Q: The surface this binder covers is a patch of strands and loops near the C-terminal end of a bacterial acyltransferase, or possibly one domain of it.

The target sequence is: MLVFRPGRSRITIGDRFVGVSRADSTALGVSRPVILRCMNEEAEIRIGDDCGMSGTVICSAVSVTIGHRCLFGADVTIFDTDFHPKEATNRRYAKPVWNEISAPVVIGDDVFVGTRAIIQKGVRIGDGAIIAAGSVVTKDVPPGMSVGGAPAAPIGVVVGDE

The starting design, a 78-residue minibinder, is: SNADGLSPEEKAKAEVRAKAESRKFLRAAKKLKLNPELEQELIELYFDAWQEVMKTKDAEAYKKALNAILRYMRKQLQ

The two are predicted to dock like this:
């Protein structure tokens, strides 16, 4: 697992976390290690208890928060920023103003994210949601909903045992 | 929406309440045993209601919206 935490930035991981960084250690393999990267000194990544991920990359310029008992399939990507300004003029070299191009990502409890899914800035994923493999999540996902596609759209609801 | 006038704490309380309303809604919806066409309509209505409450942080309006969805579904089953 690779961790990039400049200055005052914070990365907090709960108990019993399982991070799979090797291609031979998971059924689908991974193309990279788990990477937790804070882009600046103000960023935060918070992961609750009992979470598992394989080759997941998290880039945070503001905040990425993950609840408890979440599972992330191989090579999931999560970012809370556009990385670059939306204006085309000098975009290649412009220094990002992080607060203008970033919005927090919040993932609740008991969420399952399928292999190679992408979770974009500002997305809030409700408890018990399922993100189908290969999806690009651009809108909030209500609790218990399954979404899929690029952009991800509702495909079902999942009700946990009572 | 008045969400911009809410403190972070007020927004968090509204989200906790909205999650609780969603759990009640999903349990009630499961008991209806909807056919696929009604289930697809329920999914779309639930998704839209959630987008609205995450924007407005108005958990009371959300509760009313979810109850209206359930009433509509029950009428379709009669």

How do they meet?

A: Every structure and outcome here is computed, and none is measured in an assay. The binder's second helix lays I43, Y46, F47 and W50 across a largely nonpolar patch that includes the target's P142, P143, M145, P154 and V157. From its first helix, E15 and K19 form salt bridges with the target's R124 and D127. Each round changes binder residues in the best design so far.

Q: Rank S22W with W50A against the starting design. Which binds more strongly?

A: The starting design, by a wide predicted margin. The binder's small S22 sits against the target's P143, while W50 covers D140, P142 and P143. The variant has no reliable placement. Tryptophan may crowd position 22, and alanine gives up a broad ring over the prolines. Either could be responsible.

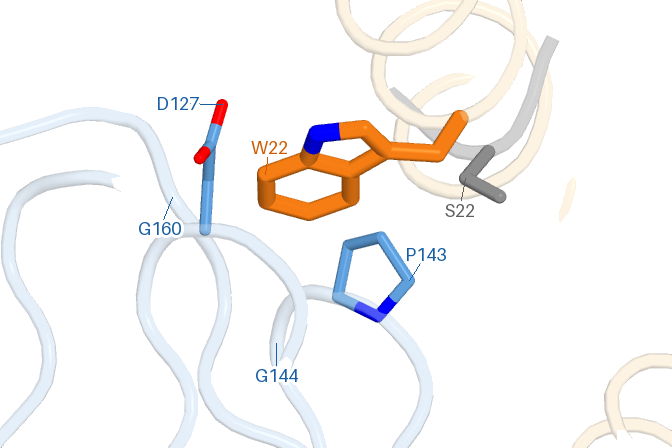
S22W near the target's D127, P143, G144 and G160, with the old side chain gray, the new one orange and target residues blue. Only one of the repeated predictions is pictured each time, with dashes for its possible hydrogen bonds; only those that persist from model to model count as bonds in the text.

Q: Does S22W with E39I improve binding?

A: No, predicted binding falls sharply. E39, on the second helix, only grazes the target's V157, and the variant again lacks a dependable pose. The recurrence of S22W suggests little room beside P143, though it is never tried alone.

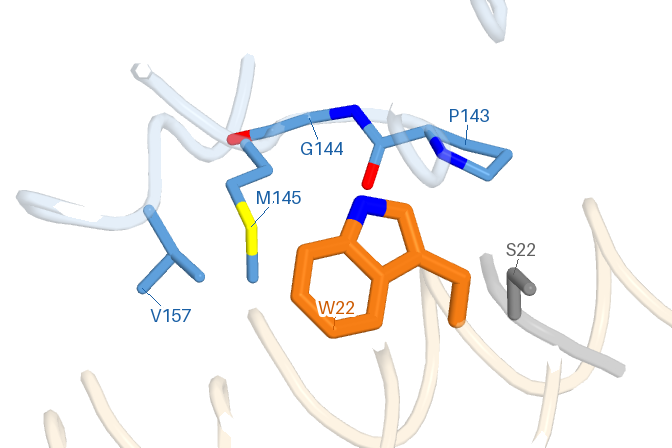
S22W laid onto the earlier pose, near the target's P143, G144, M145 and V157.

Q: What is the verdict on E15D with M54H: help, hindrance or neither?

A: A hindrance, as modelled. Aspartate keeps the charge at 15 but is shorter, and the salt bridge to the target's R124 disappears. M54 rests on the target's D140, whereas histidine hydrogen-bonds to D140 and R124 and leans on the arginine. Those gains apparently do not cover the loss.

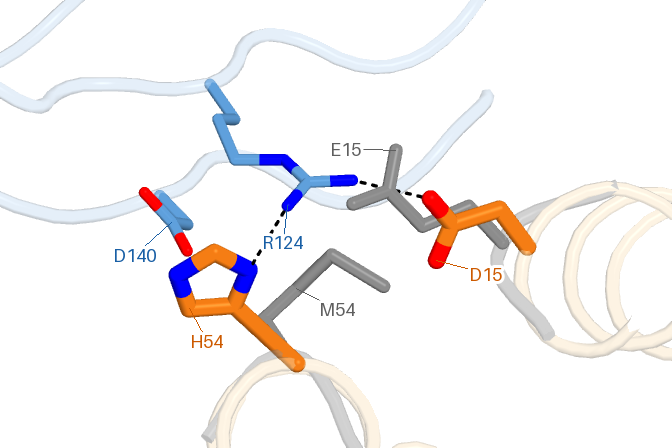
M54H and E15D with the target's R124 and D140.

Q: Quick check on E15K with F47W: gain, loss or wash?

A: A large predicted loss, with no trustworthy pose. Lysine puts a positive charge where glutamate pairs with the target's R124. F47 nestles among the target's K139, P142, M145 and P154, where tryptophan may be too bulky.

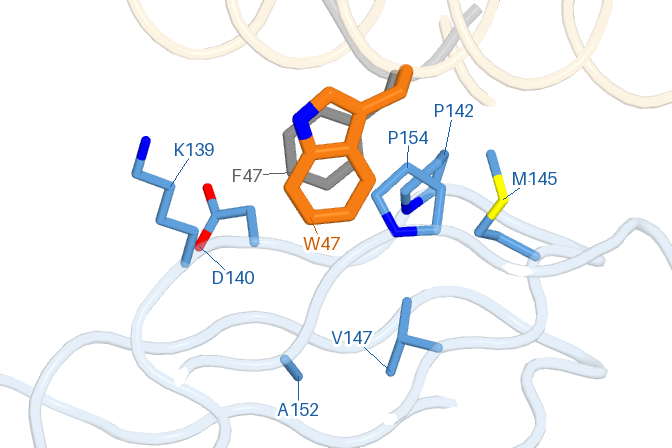
F47W among the target's K139, D140, P142, M145 and P154.

Q: How does Y46G with Q51R rank against the best design so far?

A: Far weaker in predicted binding. Y46 lies across the target's P142, M145 and V157 and hydrogen-bonds to the backbone of P143. Q51 touches D140 and bonds to its backbone. The variant finds no convincing position. Glycine removes the whole ring and tends to loosen a helix, and arginine may fit poorly despite D140's opposite charge.

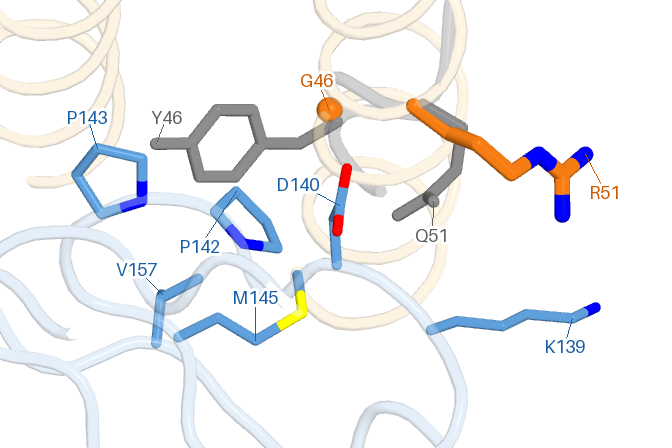
Y46G and Q51R laid onto the earlier pose, near the target's D140, P142, P143, M145 and V157.

Q: Is binding better with K13E and Q51N?

A: No, it is expected to be much worse, and the pose becomes uncertain. K13, on the first helix, has no lasting contact with the target. Asparagine keeps the amide at 51 but may be too short to reach D140's backbone, although an indirect effect of the charge reversal remains possible.

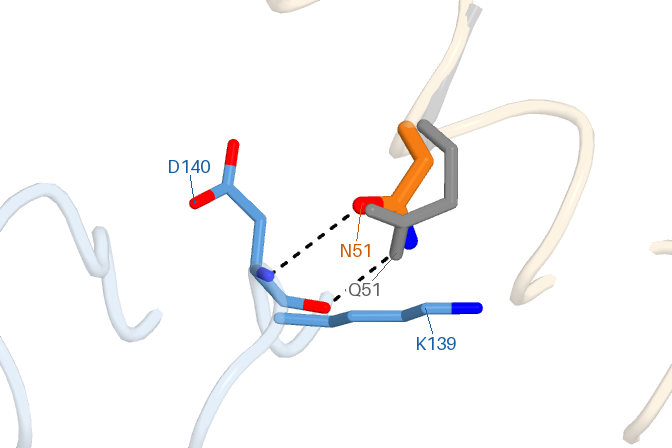
Q51N beside the target's K139 and D140.

Q: Do L26F and R27S help or hinder?

A: They hinder predicted binding. Phenylalanine meets the target's V157 as leucine does, while serine drops a faint contact with E162. Elsewhere, the binder's K19 gains contact with P143 and Q40 bonds to P154's backbone, but S22 leaves P143, and Y46 loses its hydrogen bond and its hold on V157. The larger ring may nudge the binder out of position.

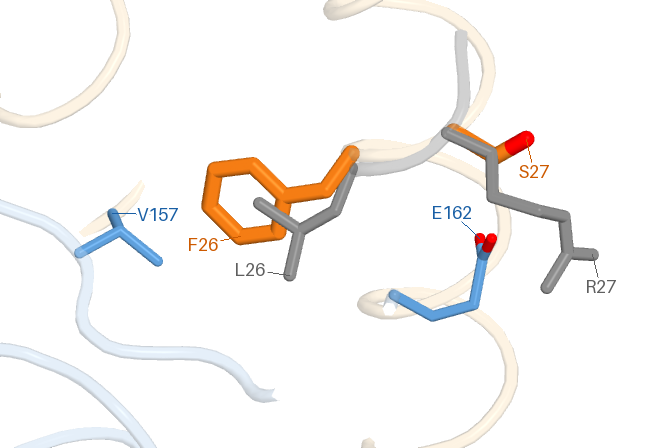
L26F and R27S near the target's V157 and E162, with the old binder laid onto the new pose.

Q: K19M with Y46K: gain, loss or wash?

A: A heavy computed loss, leaving no credible pose. Methionine cannot make K19's salt bridge to the target's D127. Lysine at 46 replaces a ring with a flexible, charged chain, probably a poor match for the proline, methionine and valine beneath it.

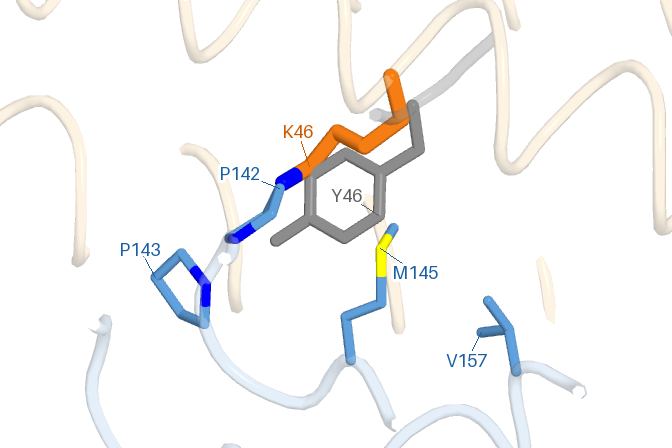
Y46K by the target's P142, P143, M145 and V157.

Q: Which binds more strongly, F47Y with K57M or the best design so far?

A: The variant is predicted to, and both changes carry forward. Tyrosine stays against the target's P142, M145 and P154 but lets go of K139. K57, in a binder loop, sits near the target's like-charged R124, which the neutral methionine just brushes. Relief of that repulsion is plausible, but the tyrosine may also contribute.

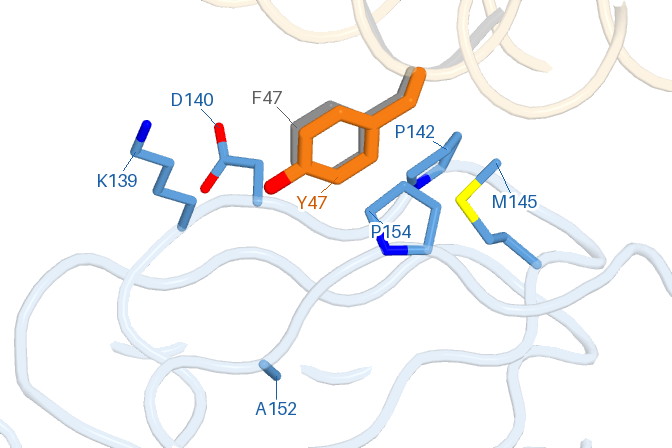
F47Y among the target's K139, D140, P142, M145 and P154.

Q: Does Q51E with M57P improve binding?

A: No, modelled binding declines steeply. Glutamate lacks glutamine's hydrogen-bond donor and brings negative charge toward the target's D140. The bond to D140's backbone goes, and the binder's M54 also loses touch with that residue. Proline gives up the light contact with R124 and may distort the loop.

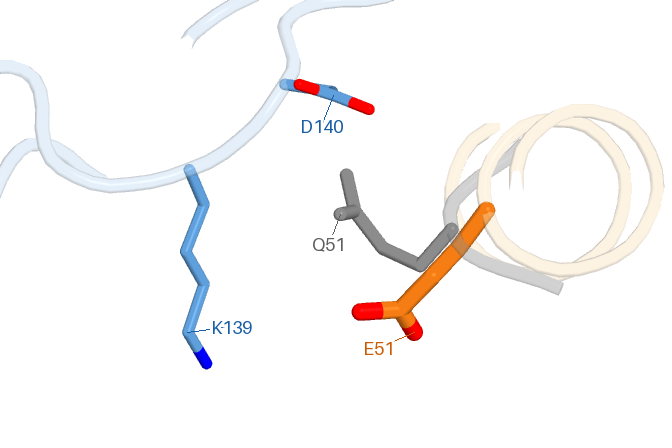
Q51E beside the target's K139 and D140.

Q: What is the verdict on L26I with K30R?

A: A predicted hindrance. On the first helix, isoleucine still meets the target's V157, and arginine keeps lysine's contact with V159 while reaching G160 too. However, the binder's Y46 comes away from V157. Isoleucine's branch near the backbone may disturb the packing there.

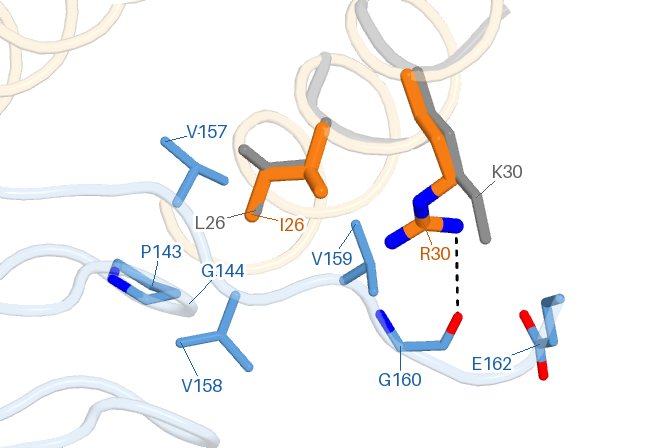
L26I and K30R near the target's V157, V159 and G160.

Q: Is R27M with Y46A a gain, a loss or a wash?

A: A major loss in the prediction. Neither residue at 27 engages the target consistently. Alanine at 46 only skims M145, giving up the ring's coverage and the bond to P143. The binder's L26, Q40 and I43 pick up contacts with G144, P154 and I155 respectively, but these seem a poor substitute.

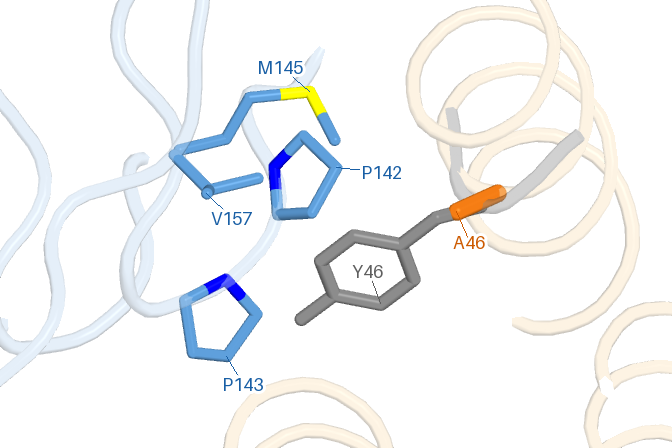
Y46A by the target's P142, P143, M145 and V157.

Q: Rank E39Y with I43L against the best design so far.

A: The variant appears stronger in the model, and both changes are kept. Where glutamate hardly reaches the target's V157, tyrosine lies along G156 and V157 and hydrogen-bonds to V157's backbone. Leucine at 43 keeps G156 and V157 and trades P154 for M145 and I155. Together they seem to cover this nonpolar strand better.

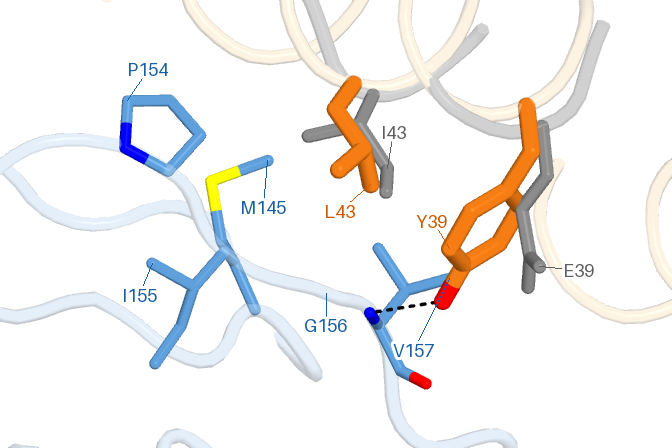
I43L and E39Y along the target's M145, P154, I155, G156 and V157.

Q: Does binding improve with L26F and W50Y?

A: No, it is computed to be far weaker. Phenylalanine still touches the target's V157, and tyrosine meets D140, P142 and P143 as tryptophan does. The binder's Q40 and Y47 gain contacts, but S22 leaves P143, K30 leaves V159 and Y39 leaves G156. S22 also comes away in the earlier L26F round, hinting at crowding, while the smaller ring at 50 may cover the prolines less well.

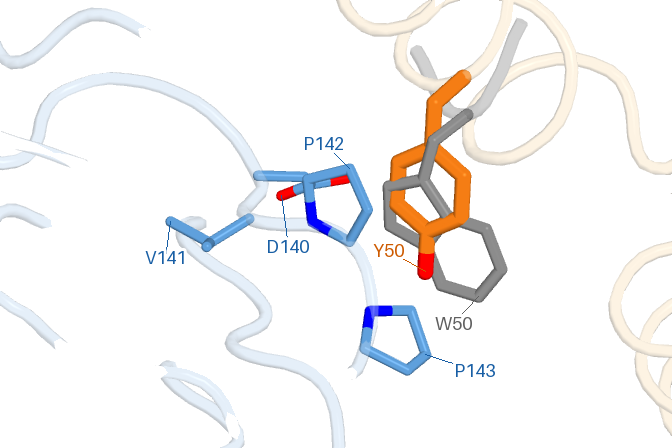
W50Y over the target's D140, V141, P142 and P143.

Q: Y39F with M54F: help, hindrance or neither?

A: A serious hindrance to predicted binding. Phenylalanine at 39 stays against the target's G156 and V157 but has no hydroxyl, and the backbone hydrogen bond vanishes. At 54, the ring rests on R124 instead of D140. Either lost contact could matter.

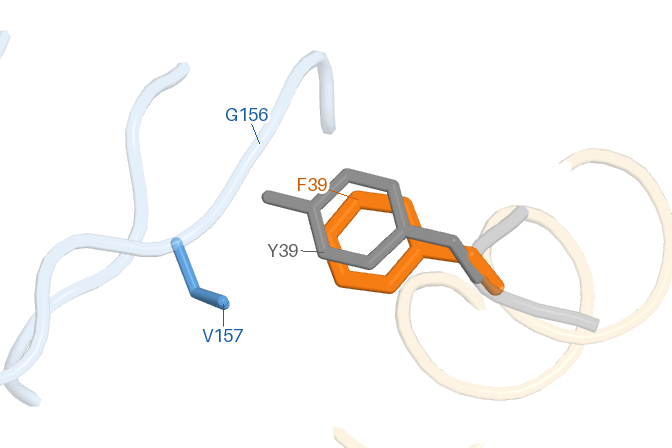
Y39F beside the target's G156 and V157.

Q: Quick check on Y47F with M57I: gain or loss?

A: A large modelled loss. Phenylalanine regains the target's K139 but loses M145, isoleucine makes no regular contact with R124, and the binder's Y46 slips off V157. Since 57 stays neutral, charge relief alone seems not to explain the advantage of Y47 with M57. These modest shifts do not fully account for the drop.

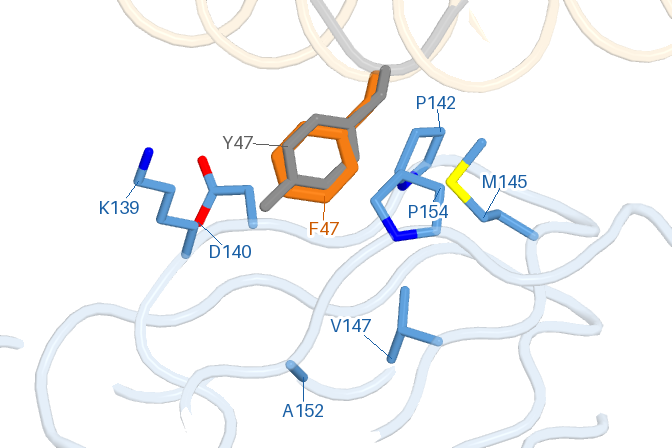
Y47F among the target's K139, D140, P142, M145 and P154.

Q: Which ranks higher, F25L with L42F or the best design so far?

A: The variant, with stronger predicted binding, so both changes stay. Position 25, on the first helix, has no persistent target contact either way. On the second, phenylalanine at 42 reaches the target's V157, which leucine does not. That added nonpolar contact may help, and the smaller residue at 25 might make room within the binder.

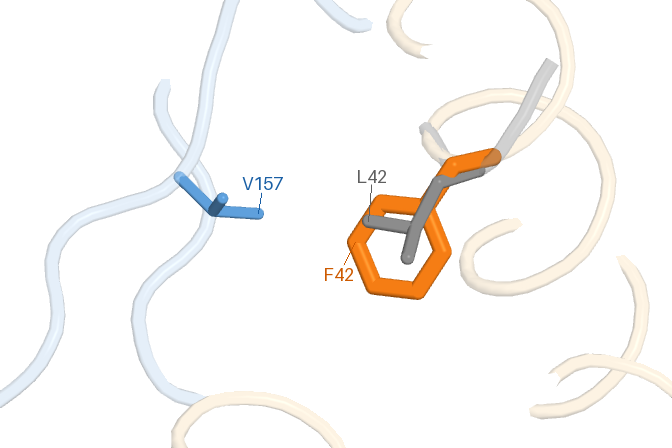
L42F beside the target's V157.

Q: Is binding improved by K19T with A28E?

A: No, it is predicted to drop greatly. Threonine is short and neutral, so the salt bridge to the target's D127 gives way to glancing contacts with D127 and P143. Position 28 stays off the interface. The binder's R23 takes over the salt bridge, Y39 reaches V159 and Q40 bonds to G156's backbone. But L26 and F42 leave V157 and Y39 loses its hydrogen bond, suggesting that the binder has shifted.

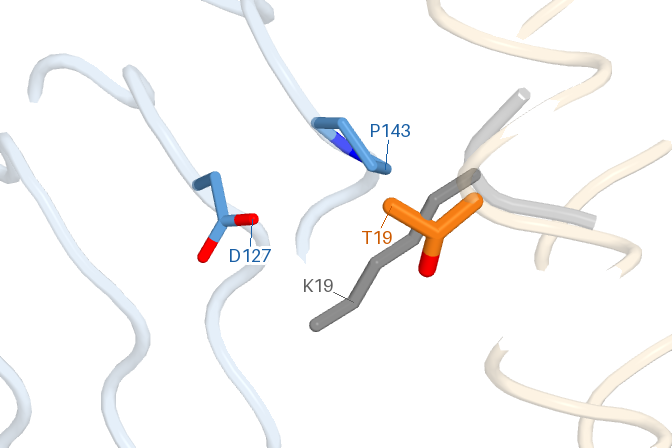
K19T near the target's D127 and P143.

Q: Which design is best overall?

A: The one carrying F25L, E39Y, L42F, I43L, F47Y and K57M. Its predicted binding is far better than the starting design's, and its interface is modelled with confidence.

Its sequence is: SNADGLSPEEKAKAEVRAKAESRKLLRAAKKLKLNPELYQEFLELYYDAWQEVMKTMDAEAYKKALNAILRYMRKQLQ

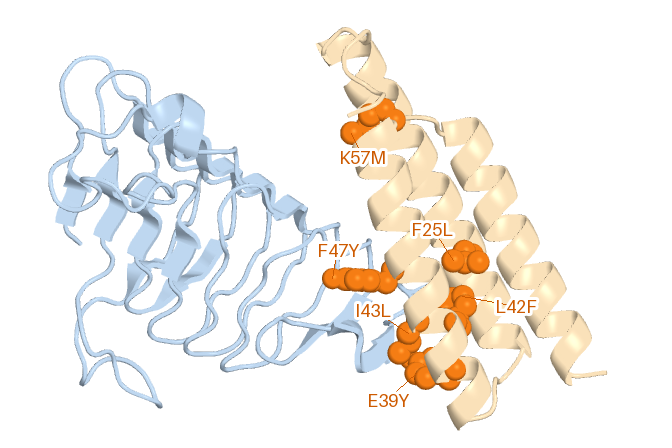
The final complex, with the target pale blue, the binder pale orange and side chains that differ from the start as orange spheres.

Q: What does this target want from a binder?

A: The predictions favor broad nonpolar coverage with well-placed hydrogen bonds, though paired changes leave individual credit uncertain. The binder's second helix carries most of the interface. Its W50, Y46 and Y47 cover the target's proline-rich patch around M145, while Y39, F42 and L43 join the first helix's L26 around V157. Tyrosines at 39 and 46 and glutamine at 51 donate hydrogen bonds to the target's backbone.

At the edges, the favored designs have glutamate at 15 for the target's R124, lysine at 19 for D127 and at 30 against V159, and methionine at 54 and 57. They avoid bulk at 22, replacing leucine at 26, losing the ring at 46, shrinking the one at 50, and placing like charges near R124 or D140. New contacts tend not to pay when established ones are lost.